# Designing a minibinder against an ACT domain-containing protein

The starting design was a helical minibinder of 73 residues, and its target was an ACT domain-containing protein from unclassified Chloroflexota. All structures and shifts in binding described here came from computation, not experiment.

Target sequence: MAKQFVVQLENRPGELAHLAHAFAARGVNIQHVGCIGAGPLACMFVTTDDDAAARRILHGMGHEFIEGLPVIVEVEDRPGGLADVTAKLAAAGVNITGMLEVGRRPGVVDITFCVDDEAKARDALGLELEQPVGVGN

Starting binder: GIRELLEELRRAVERGASLHEVVRILLEIIAQSNTPEGKEIAREAFRMAKDSGNRNYALVAELYARRWERENS

Predicted structure:
Amino acid sequence: MAKQFVVQLENRPGELAHLAHAFAARGVNIQHVGCIGAGPLACMFVTTDDDAAARRILHGMGHEFIEGLPVIVEVEDRPGGLADVTAKLAAAGVNITGMLEVGRRPGVVDITFCVDDEAKARDALGLELEQPVGVGN
Amino acid sequence: GIRELLEELRRAVERGASLHEVVRILLEIIAQSNTPEGKEIAREAFRMAKDSGNRNYALVAELYARRWERENS
């Protein structure tokens, strides 16, 4: 599962575009992105297709950031879409302690769930569980 | 004021608000944290988010507290 990078930015024009360009120039694809700003600071939440490369790019640009392991779910952007996902988690005995919208595309909202058991949550939702080494799919 | 922002943060954390809402409130608190009272409130805001039990709130609080401590030491 791709790591979510939480990146500290200045809240000024061009900051997100500059970072996105740096990823693109090195062939790193952004999968999910969200950004929020208030006052002089902003915060970017991003997942990519290459964690190691993203980490190197952010370090090289001098950005402060941290990494997490989100459960990111594609939720249909329709009445009942979220209810369907939360019902699956409840049926699997997974406790949801928080939710965050991290992306939006036509017909789809990407939501990070904060849960007590991330592996069980991924399994219950049929999310990609394939890992590079030693874990069944 | 900044005291009202701290109260807003407390309510947001307790109800499990979106990370966007929590981050917005934290950044607004940081923007107003230039007085001795403001610094105390900012520290409490960071503690509240770190101790919330929400991993994403804690990660964001850690990220911004580190920068804030550099600038306010």
């Amino acid at each position: 599962m791709a790591k979510q990078f939480v990146v500290q930015l200045e809240n000024r024009p061009g900051e997100l575009a500059h970072l996105a360009h740096a990823f693109a120039a090195r062939g790193v694809n952004i999968q999910h992105v969200g950004c929020i700003g208030a006052g002089p600071l902003a915060c970017m939440f991003v997942t990519t297709d290459d964690d190691a490369a993203a980490r190197r790019i952010l370090h090289g640009m001098g950005h402060e950031f941290i990494e997490g392991l989100p459960v990111i779910v594609e939720v249909e952007d329709r009445p009942g879409g979220l209810a369907d996902v939360t019902a699956k988690l409840a049926a699997a005995g997974v406790n949801i302690t928080g939710m965050l919208e991290v992306g939006r595309r036509p017909g789809v909202v990407d939501i990070t769930f904060c849960v007590d058991d991330e592996a069980k949550a991924r399994d219950a939702l049929g999310l990609e569980l394939e890992q590079p080494v030693g874990v069944g799919n | 004021g900044i005291r009202e922002l701290l109260e807003e943060l407390r309510r947001a954390v307790e109800r499990g608000a979106s990370l966007h809402e929590v981050v917005r409130i934290l950044l607004e608190i940081i923007a107003q944290s230039n007085t001795p009272e403001g610094k105390e409130i900012a520290r409490e805001a960071f503690r509240m988010a770190k101790d919330s039990g929400n991993r994403n709130y804690a990660l964001v609080a850690e990220l911004y507290a580190r920068r804030w401590e550099r600038e306010n030491s």

The binder laid two helices across the target's β-strands. From helix 2, Leu19, His20, Val23, Arg24 and Leu27 covered a largely hydrophobic patch that included target Ile36, Leu41, Cys43 and Phe45. From helix 4, Leu59, Leu63 and Tyr64 met the area around target Gln8 and Ile66, while Arg55, Arg67 and Arg70 formed salt bridges to target Glu118, Glu10 and Glu64, respectively.

Each round altered the parent sequence, meaning the best design up to that point. All changes were in the binder, and target residues are marked as such.

## Round 1

Four changes came together: Leu19 to Phe, Arg24 to Gln, Arg55 to Gln and Asn56 to Phe. Leu19 had rested on target Phe45 and Arg24 on target Ile36. Arg55 had paired with target Glu118, and Asn56 had grazed target Gln4 and Thr112.

Predicted binding was weaker, so the parent stayed. Phe19 and Gln24 kept the old partners and Phe56 reached target Cys114, but Gln55 made no lasting contact. The lost salt bridge may have mattered, though no change was tested separately.

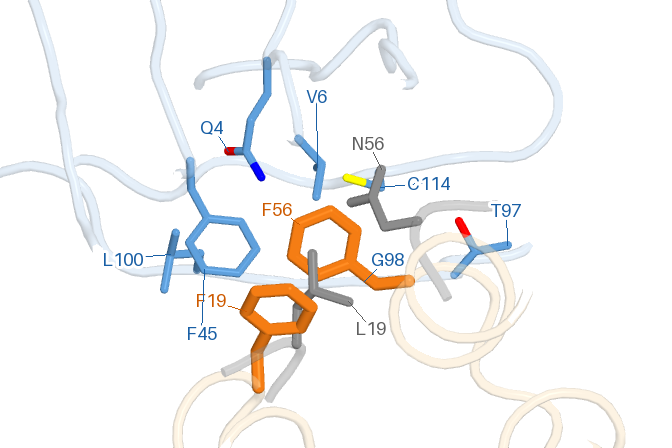
Asn56 to Phe and Leu19 to Phe near target Gln4, Phe45 and Cys114, with old side chains gray, new ones orange and target residues blue. In every panel, a dashed line is a polar contact in that particular model; the text counts only contacts that most of the models share.

## Round 2

Leu19 to Val shortened a side chain touching target Phe45, and Gly53 to Ile altered a loop residue with no regular partner.

The pair was predicted to be tolerated, scoring about level with the parent, which was retained. Val19 still reached target Phe45, and Ile53 met target Thr97. Either both changes mattered little or their effects cancelled.

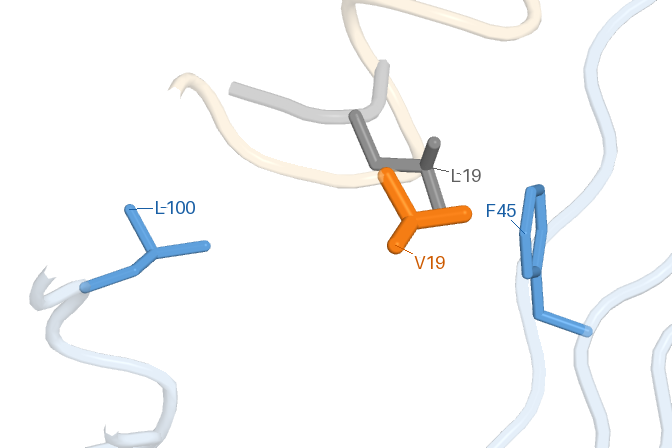
Leu19 to Val beside target Phe45 and Leu100.

## Round 3

Leu27 to His replaced the residue lying against target Gly37, Ala38, Leu41 and Ala42. Arg70 to Asn replaced the salt-bridge partner of target Glu64.

The variant scored far below the parent and was dropped. It could not be placed reliably on the target. A polar ring probably suited the hydrophobic site poorly, but the missing charge may also have contributed.

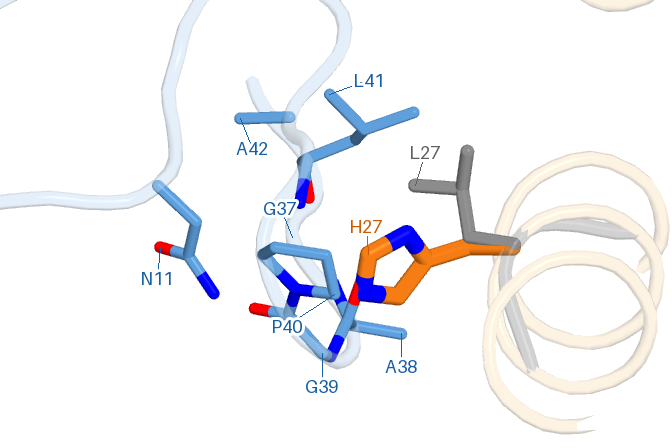
Leu27 to His, overlaid on the parent's pose, near target Ala38, Leu41 and Ala42.

## Round 4

Arg15 to Asn changed a helix 1 residue with no stable target contact. Arg55 to Glu reversed the charge facing target Glu118.

Predicted binding was stronger, and this variant became the parent. Asn15 only brushed target Asp116 and Asp117, and Glu55 had no steady partner, but the binder had shifted. Its Gly16 and Ser18 now made backbone-to-backbone hydrogen bonds with target Glu118 and Val115, respectively, and Ala17 rested on target Asp116.

The move cost the Arg70 salt bridge, along with the contacts of Leu19 with target Phe45 and Tyr64 with target Cys43. The newly anchored loop probably outweighed these losses, although neither change could be credited alone.

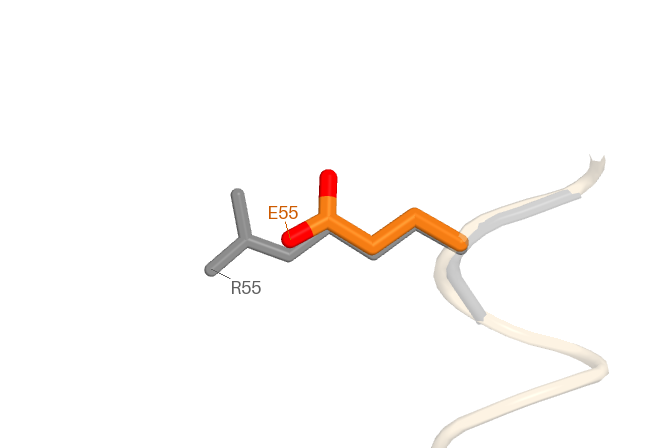
Arg55 to Glu, with the old binder overlaid on the new pose and no target residue close enough to draw.

## Round 5

Leu27 to Trp was tested alone. In the shifted pose, the leucine sat against target Ile36, Leu41 and Ala42.

The change was predicted to be highly damaging and was discarded. No dependable pose emerged. Tryptophan is hydrophobic but broad and rigid, which suggested that shape mattered at this site.

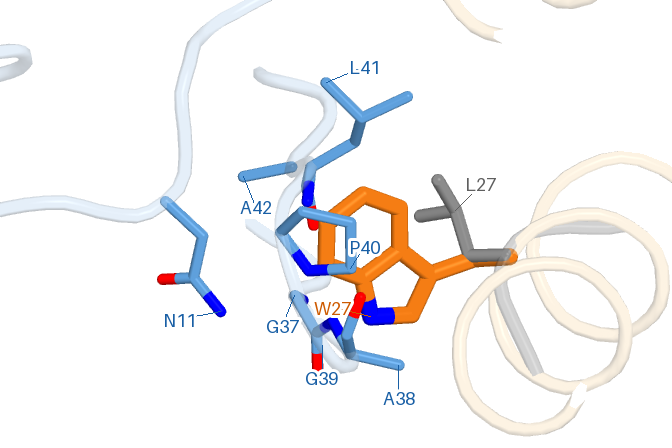
Leu27 to Trp, overlaid on the parent's pose, near target Ala38, Leu41 and Ala42.

## Round 6

Asn15 to Arg and Glu55 to Arg restored the original residues, replacing ones with little or no target contact. They came with Leu59 to Ala and Tyr64 to Leu. Leu59 had touched target Ile66, while Tyr64 had lain against target Gln8 and Leu41 and hydrogen-bonded to the backbone of target Ala42.

This combination scored below the parent and was set aside. The pose moved and the contacts of binder residues 16 to 18 disappeared, consistent with undoing round 4. Ala59 only skimmed target Ile66 and Leu69. Leu64 met target Cys43 but lacked a hydroxyl for the old hydrogen bond.

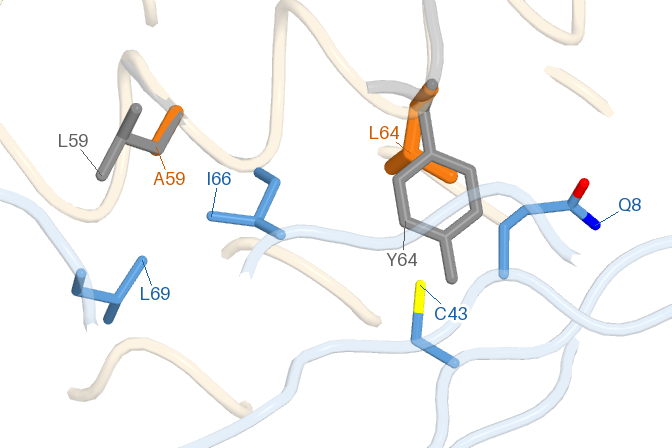
Tyr64 to Leu and Leu59 to Ala near target Gln8, Cys43 and Ile66, with the old binder overlaid on the new pose.

## Round 7

The changes were Leu19 to Gln, Arg24 to Gln, Leu27 to Val and Arg67 to Tyr. Leu19 had lightly touched target Val6 and Ile66, and Leu27 had occupied its hydrophobic site. Arg24 had contacted target Ile36 and hydrogen-bonded to target Thr97. Arg67 had lain along target Gln8 and Leu41 and paired with target Glu10.

Predicted binding was much weaker, and the parent stood. The binder's placement was uncertain. Shortening residue 27 and removing a salt bridge were both plausible causes.

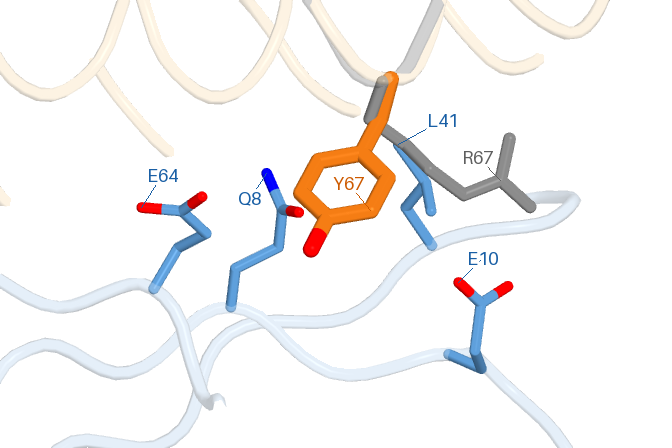
Arg67 to Tyr, overlaid on the parent's pose, near target Gln8, Glu10 and Leu41.

## Round 8

Glu21 to Asp removed one methylene group from helix 2. The glutamate had hydrogen-bonded to target Thr97 and also rested against target Cys114 and Val115.

The variant fell far below the parent in the predictions and was not kept. Asp21 held no steady contact, the pose shifted, and the loop at binder residues 16 to 18 lost contacts. Since the charge was unchanged, the likely issue was reach, perhaps compounded by aspartate's lower preference for helices.

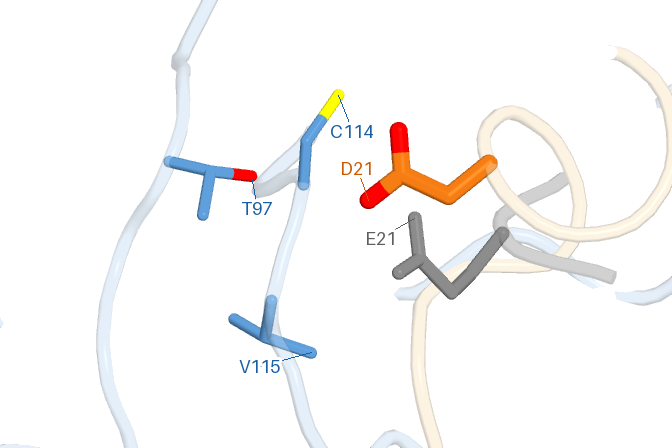
Glu21 to Asp beside target Thr97, Cys114 and Val115.

## Round 9

Glu21 to Asp returned with Glu8 to Arg, Arg24 to Met and Arg67 to Gln. Binder Glu8 had no regular partner. Glu21 and Arg24 had both hydrogen-bonded to target Thr97, and Arg67 had paired with target Glu10.

Together they were predicted to be very damaging, leaving the parent in place. No trustworthy pose was found. Asp21 might have been enough to explain this, so little could be learned about the others.

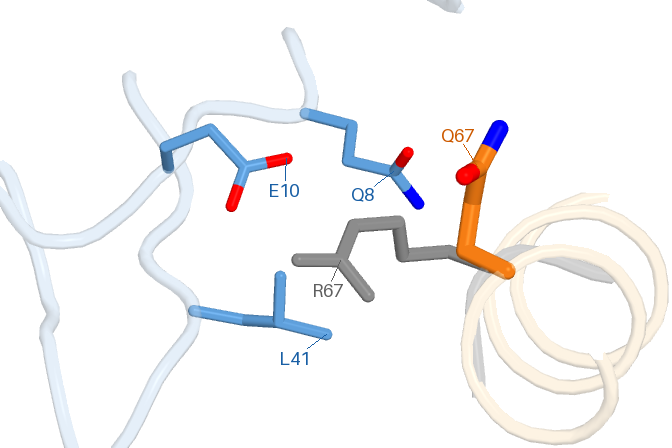
Arg67 to Gln, overlaid on the parent's pose, near target Gln8, Glu10 and Leu41.

## Round 10

Leu63 to Met altered a helix 4 residue that touched target Glu64 and Phe65 and hydrogen-bonded through its backbone to target Gln8.

The change was predicted to be advantageous and was carried forward. Met63 kept those interactions and added side-chain contact with target Val6 and Gln8. Its longer, flexible chain probably followed the strand surface more closely.

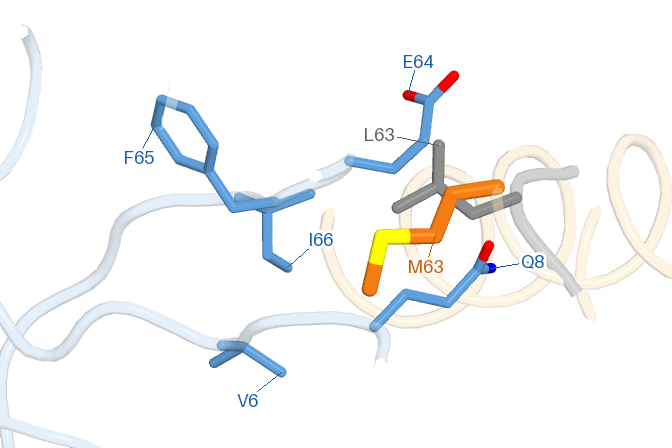
Leu63 to Met among target Val6, Gln8, Glu64 and Phe65.

## Round 11

Asn54 to Glu changed a loop residue with no consistent partner. Glu55 to Arg changed one that grazed target Val133 and Gly134.

Predicted binding weakened, and neither was kept. Neither new side chain engaged the target steadily. Arg67 gained a hydrogen bond to target Gln8, but His20 lost target Thr112 and Glu21 lost target Thr97. The effect seemed indirect, and the contacts did not reveal its route.

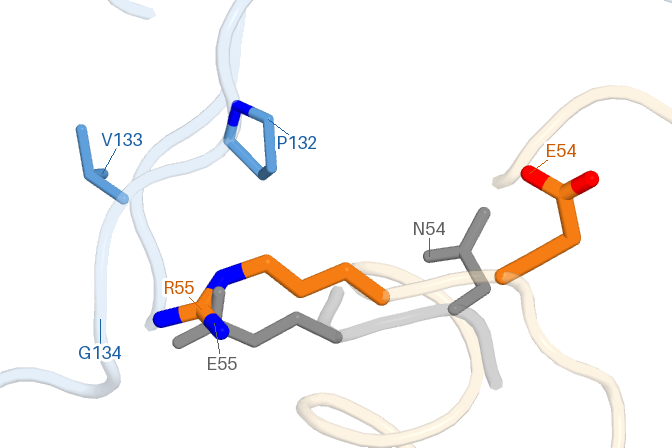
Glu55 to Arg and Asn54 to Glu near target Pro132, Val133 and Gly134.

## Round 12

Met63 to Ile replaced the side chain spanning target Val6, Gln8, Glu64 and Phe65.

It scored far below the parent, so methionine remained. Ile63 kept the backbone hydrogen bond to target Gln8, but its side chain rested only on target Glu64. In these surroundings, the shorter, β-branched residue apparently covered too little surface.

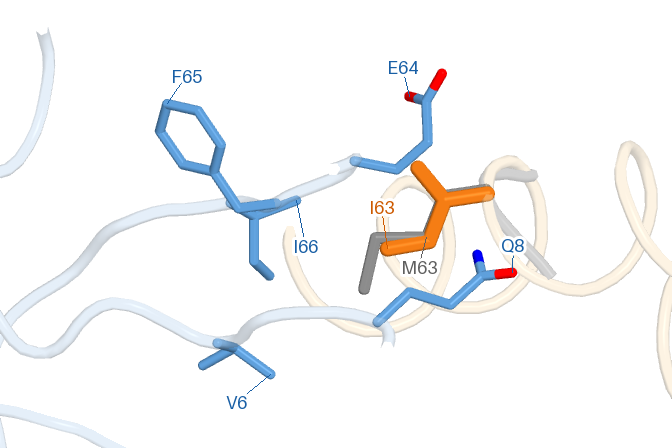
Met63 to Ile among target Val6, Gln8, Glu64 and Phe65.

## Round 13

This round combined Val23 to Glu, Leu27 to Gly, Ala31 to Asp and Leu59 to Asp. Val23 had touched target Cys43 and Phe45, and Leu27 target Ile36, Leu41 and Ala42. Ala31 had met target Ala38, and Leu59 target Ile66.

Predicted binding was far weaker, and the variant was rejected. It had no convincing placement. Putting carboxylates against nonpolar surfaces while deleting the leucine side chain probably dismantled the hydrophobic center of the interface.

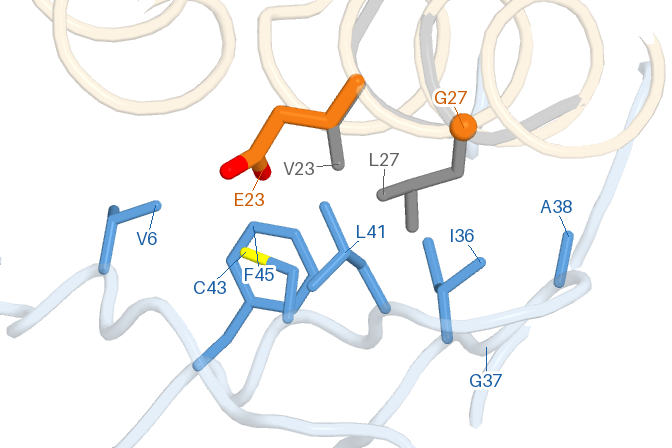
Leu27 to Gly and Val23 to Glu, overlaid on the parent's pose, near target Ile36, Leu41, Cys43 and Phe45.

## Round 14

Leu19 to Phe and Ala31 to Leu enlarged both ends of helix 2. Leu19 had skimmed target Val6, Ile66 and Glu118, while Ala31 had rested on target Ala38.

The pair was predicted to be strongly damaging and went no further. Phe19 pressed against target Val6, Phe45 and Ile66, Leu31 added target Gly39, and Tyr64 gained target Cys43. However, Leu27 lost target Ala42, Tyr64 lost target Leu41, and Met63 lost its hydrogen bond to target Gln8. The extra bulk may have pried more useful contacts apart.

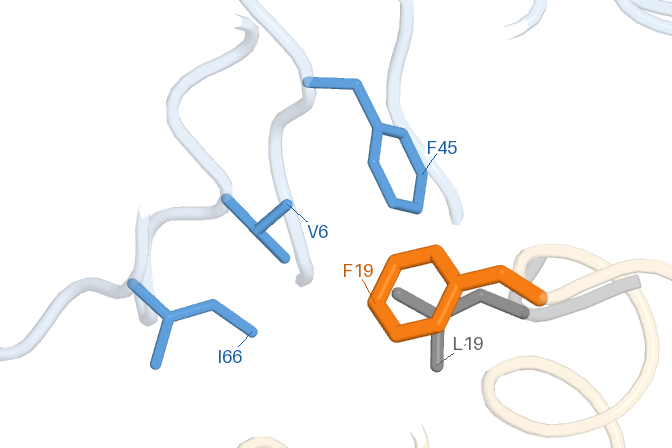
Leu19 to Phe beside target Val6, Phe45 and Ile66.

## Round 15

The changes were His20 to Glu, Asn56 to Met, Leu59 to Gly and Met63 to Ile. His20 had hydrogen-bonded to target Gln4 and touched target Phe45 and Thr112. Asn56 had brushed target Ile66 and Pro132, Leu59 had rested on target Ile66, and Met63 had spanned target Val6, Gln8, Glu64 and Phe65.

The variant scored above the parent and replaced it. Glu20 kept target Phe45 and Thr112 without the hydrogen bond. Met56 lay along target Ile66, Glu67 and Gly68, while Gly59 made only faint contact. Ile63 kept its backbone hydrogen bond and reached target Phe65 as well as Glu64.

Isoleucine had fared badly alone in round 12, so its surroundings evidently mattered. Perhaps Gly59 made room while Met56 took over the contact with target Ile66, but no single change could be credited.

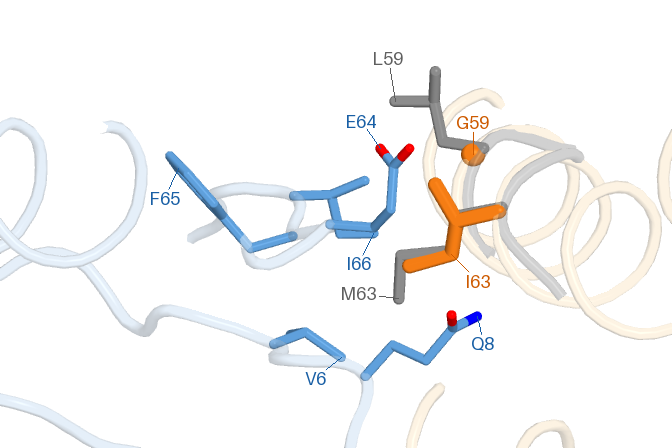
Met63 to Ile and Leu59 to Gly near target Glu64, Phe65 and Ile66.

## Round 16

Leu27 to Tyr changed the residue still seated against target Ile36, Leu41 and Ala42.

Predicted binding dropped sharply, and leucine stayed. The pose could not be established. With the larger, smaller and more polar replacements tried earlier, this suggested a site closely matched to leucine, though only tryptophan and tyrosine were tested alone.

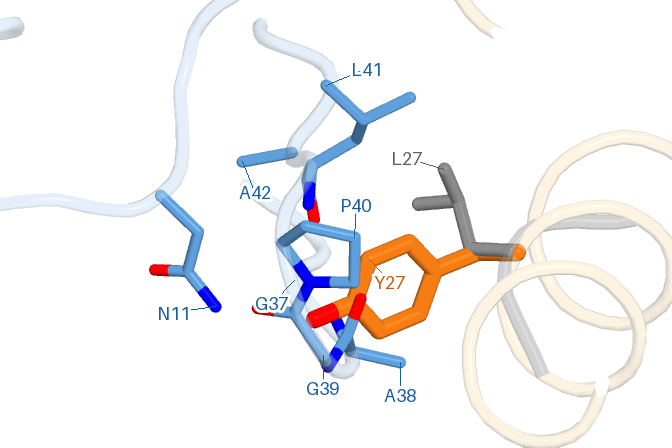
Leu27 to Tyr, overlaid on the parent's pose, near target Ala38, Leu41 and Ala42.

## Round 17

Glu20 to Lys reversed the charge of a residue touching target Phe45 and Thr112.

The result scored far below the parent and was not adopted. Lys20 touched target Ile36 and Phe45 in a shifted pose. Leu19, Val23 and Leu27 gained contacts, but the loop at binder residues 16 to 18 lost its hold. Lysine's length or charge may have disfavored the anchored pose, though no lost salt bridge explained it.

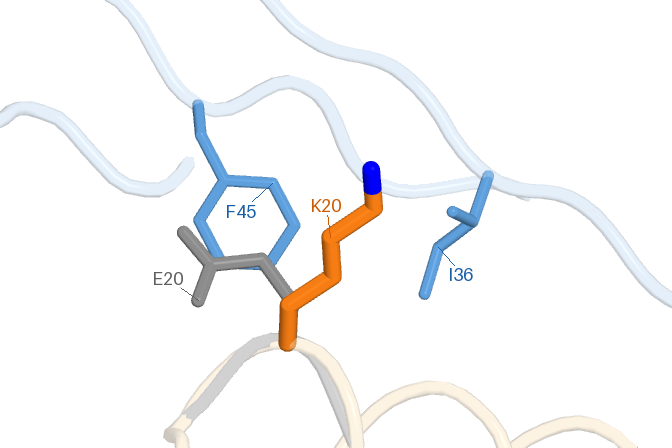
Glu20 to Lys near target Ile36 and Phe45, with the old binder overlaid on the new pose.

## The final design and what the target favors

The best design was the one from round 15. It scored far above the start, with a confidently predicted interface, and carried Arg15 to Asn, His20 to Glu, Arg55 to Glu, Asn56 to Met, Leu59 to Gly and Leu63 to Ile.

Final binder: GIRELLEELRRAVENGASLEEVVRILLEIIAQSNTPEGKEIAREAFRMAKDSGNEMYAGVAEIYARRWERENS

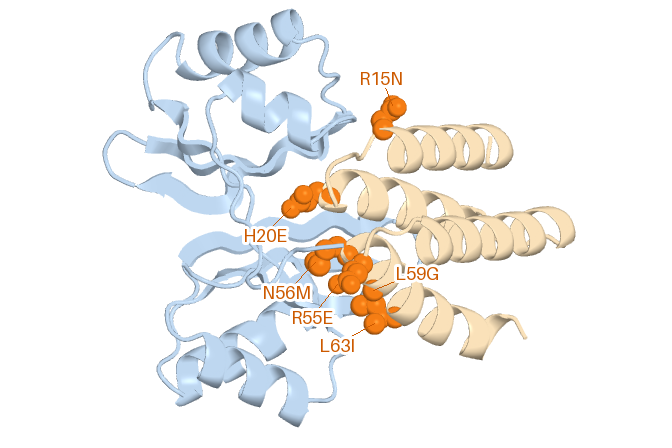
The final complex, with the target pale blue, the binder pale orange and side chains that differ from the start as orange spheres.

The predictions favored a hydrophobic center on helix 2, with Leu27 against target Ile36, Leu41 and Ala42, and Val23 against target Cys43 and Phe45. They also favored the pose that joined the backbone of binder residues 16 to 18 to target Val115 and Glu118. That pose arrived with Asn15 and Glu55, and appeared to need the full reach of Glu21 toward target Thr97. Histidine or glutamate at position 20 was compatible with it.

On helix 4, the favored designs kept Tyr64 hydrogen-bonded to the backbone of target Ala42 and Arg67 paired with target Glu10, although neither was tested alone. Position 63 suited a nonpolar side chain chosen with its neighbors: methionine in the earlier setting, or isoleucine alongside Glu20, Met56 and Gly59.

The predictions argued against aromatic rings at binder position 27, aspartate at 21 and lysine at 20. With less certainty, they also disfavored acidic residues in the hydrophobic center, a return to arginine at 55, and extra bulk at 19 and 31 together. New contacts were a poor trade when the anchored loop or the central packing gave way.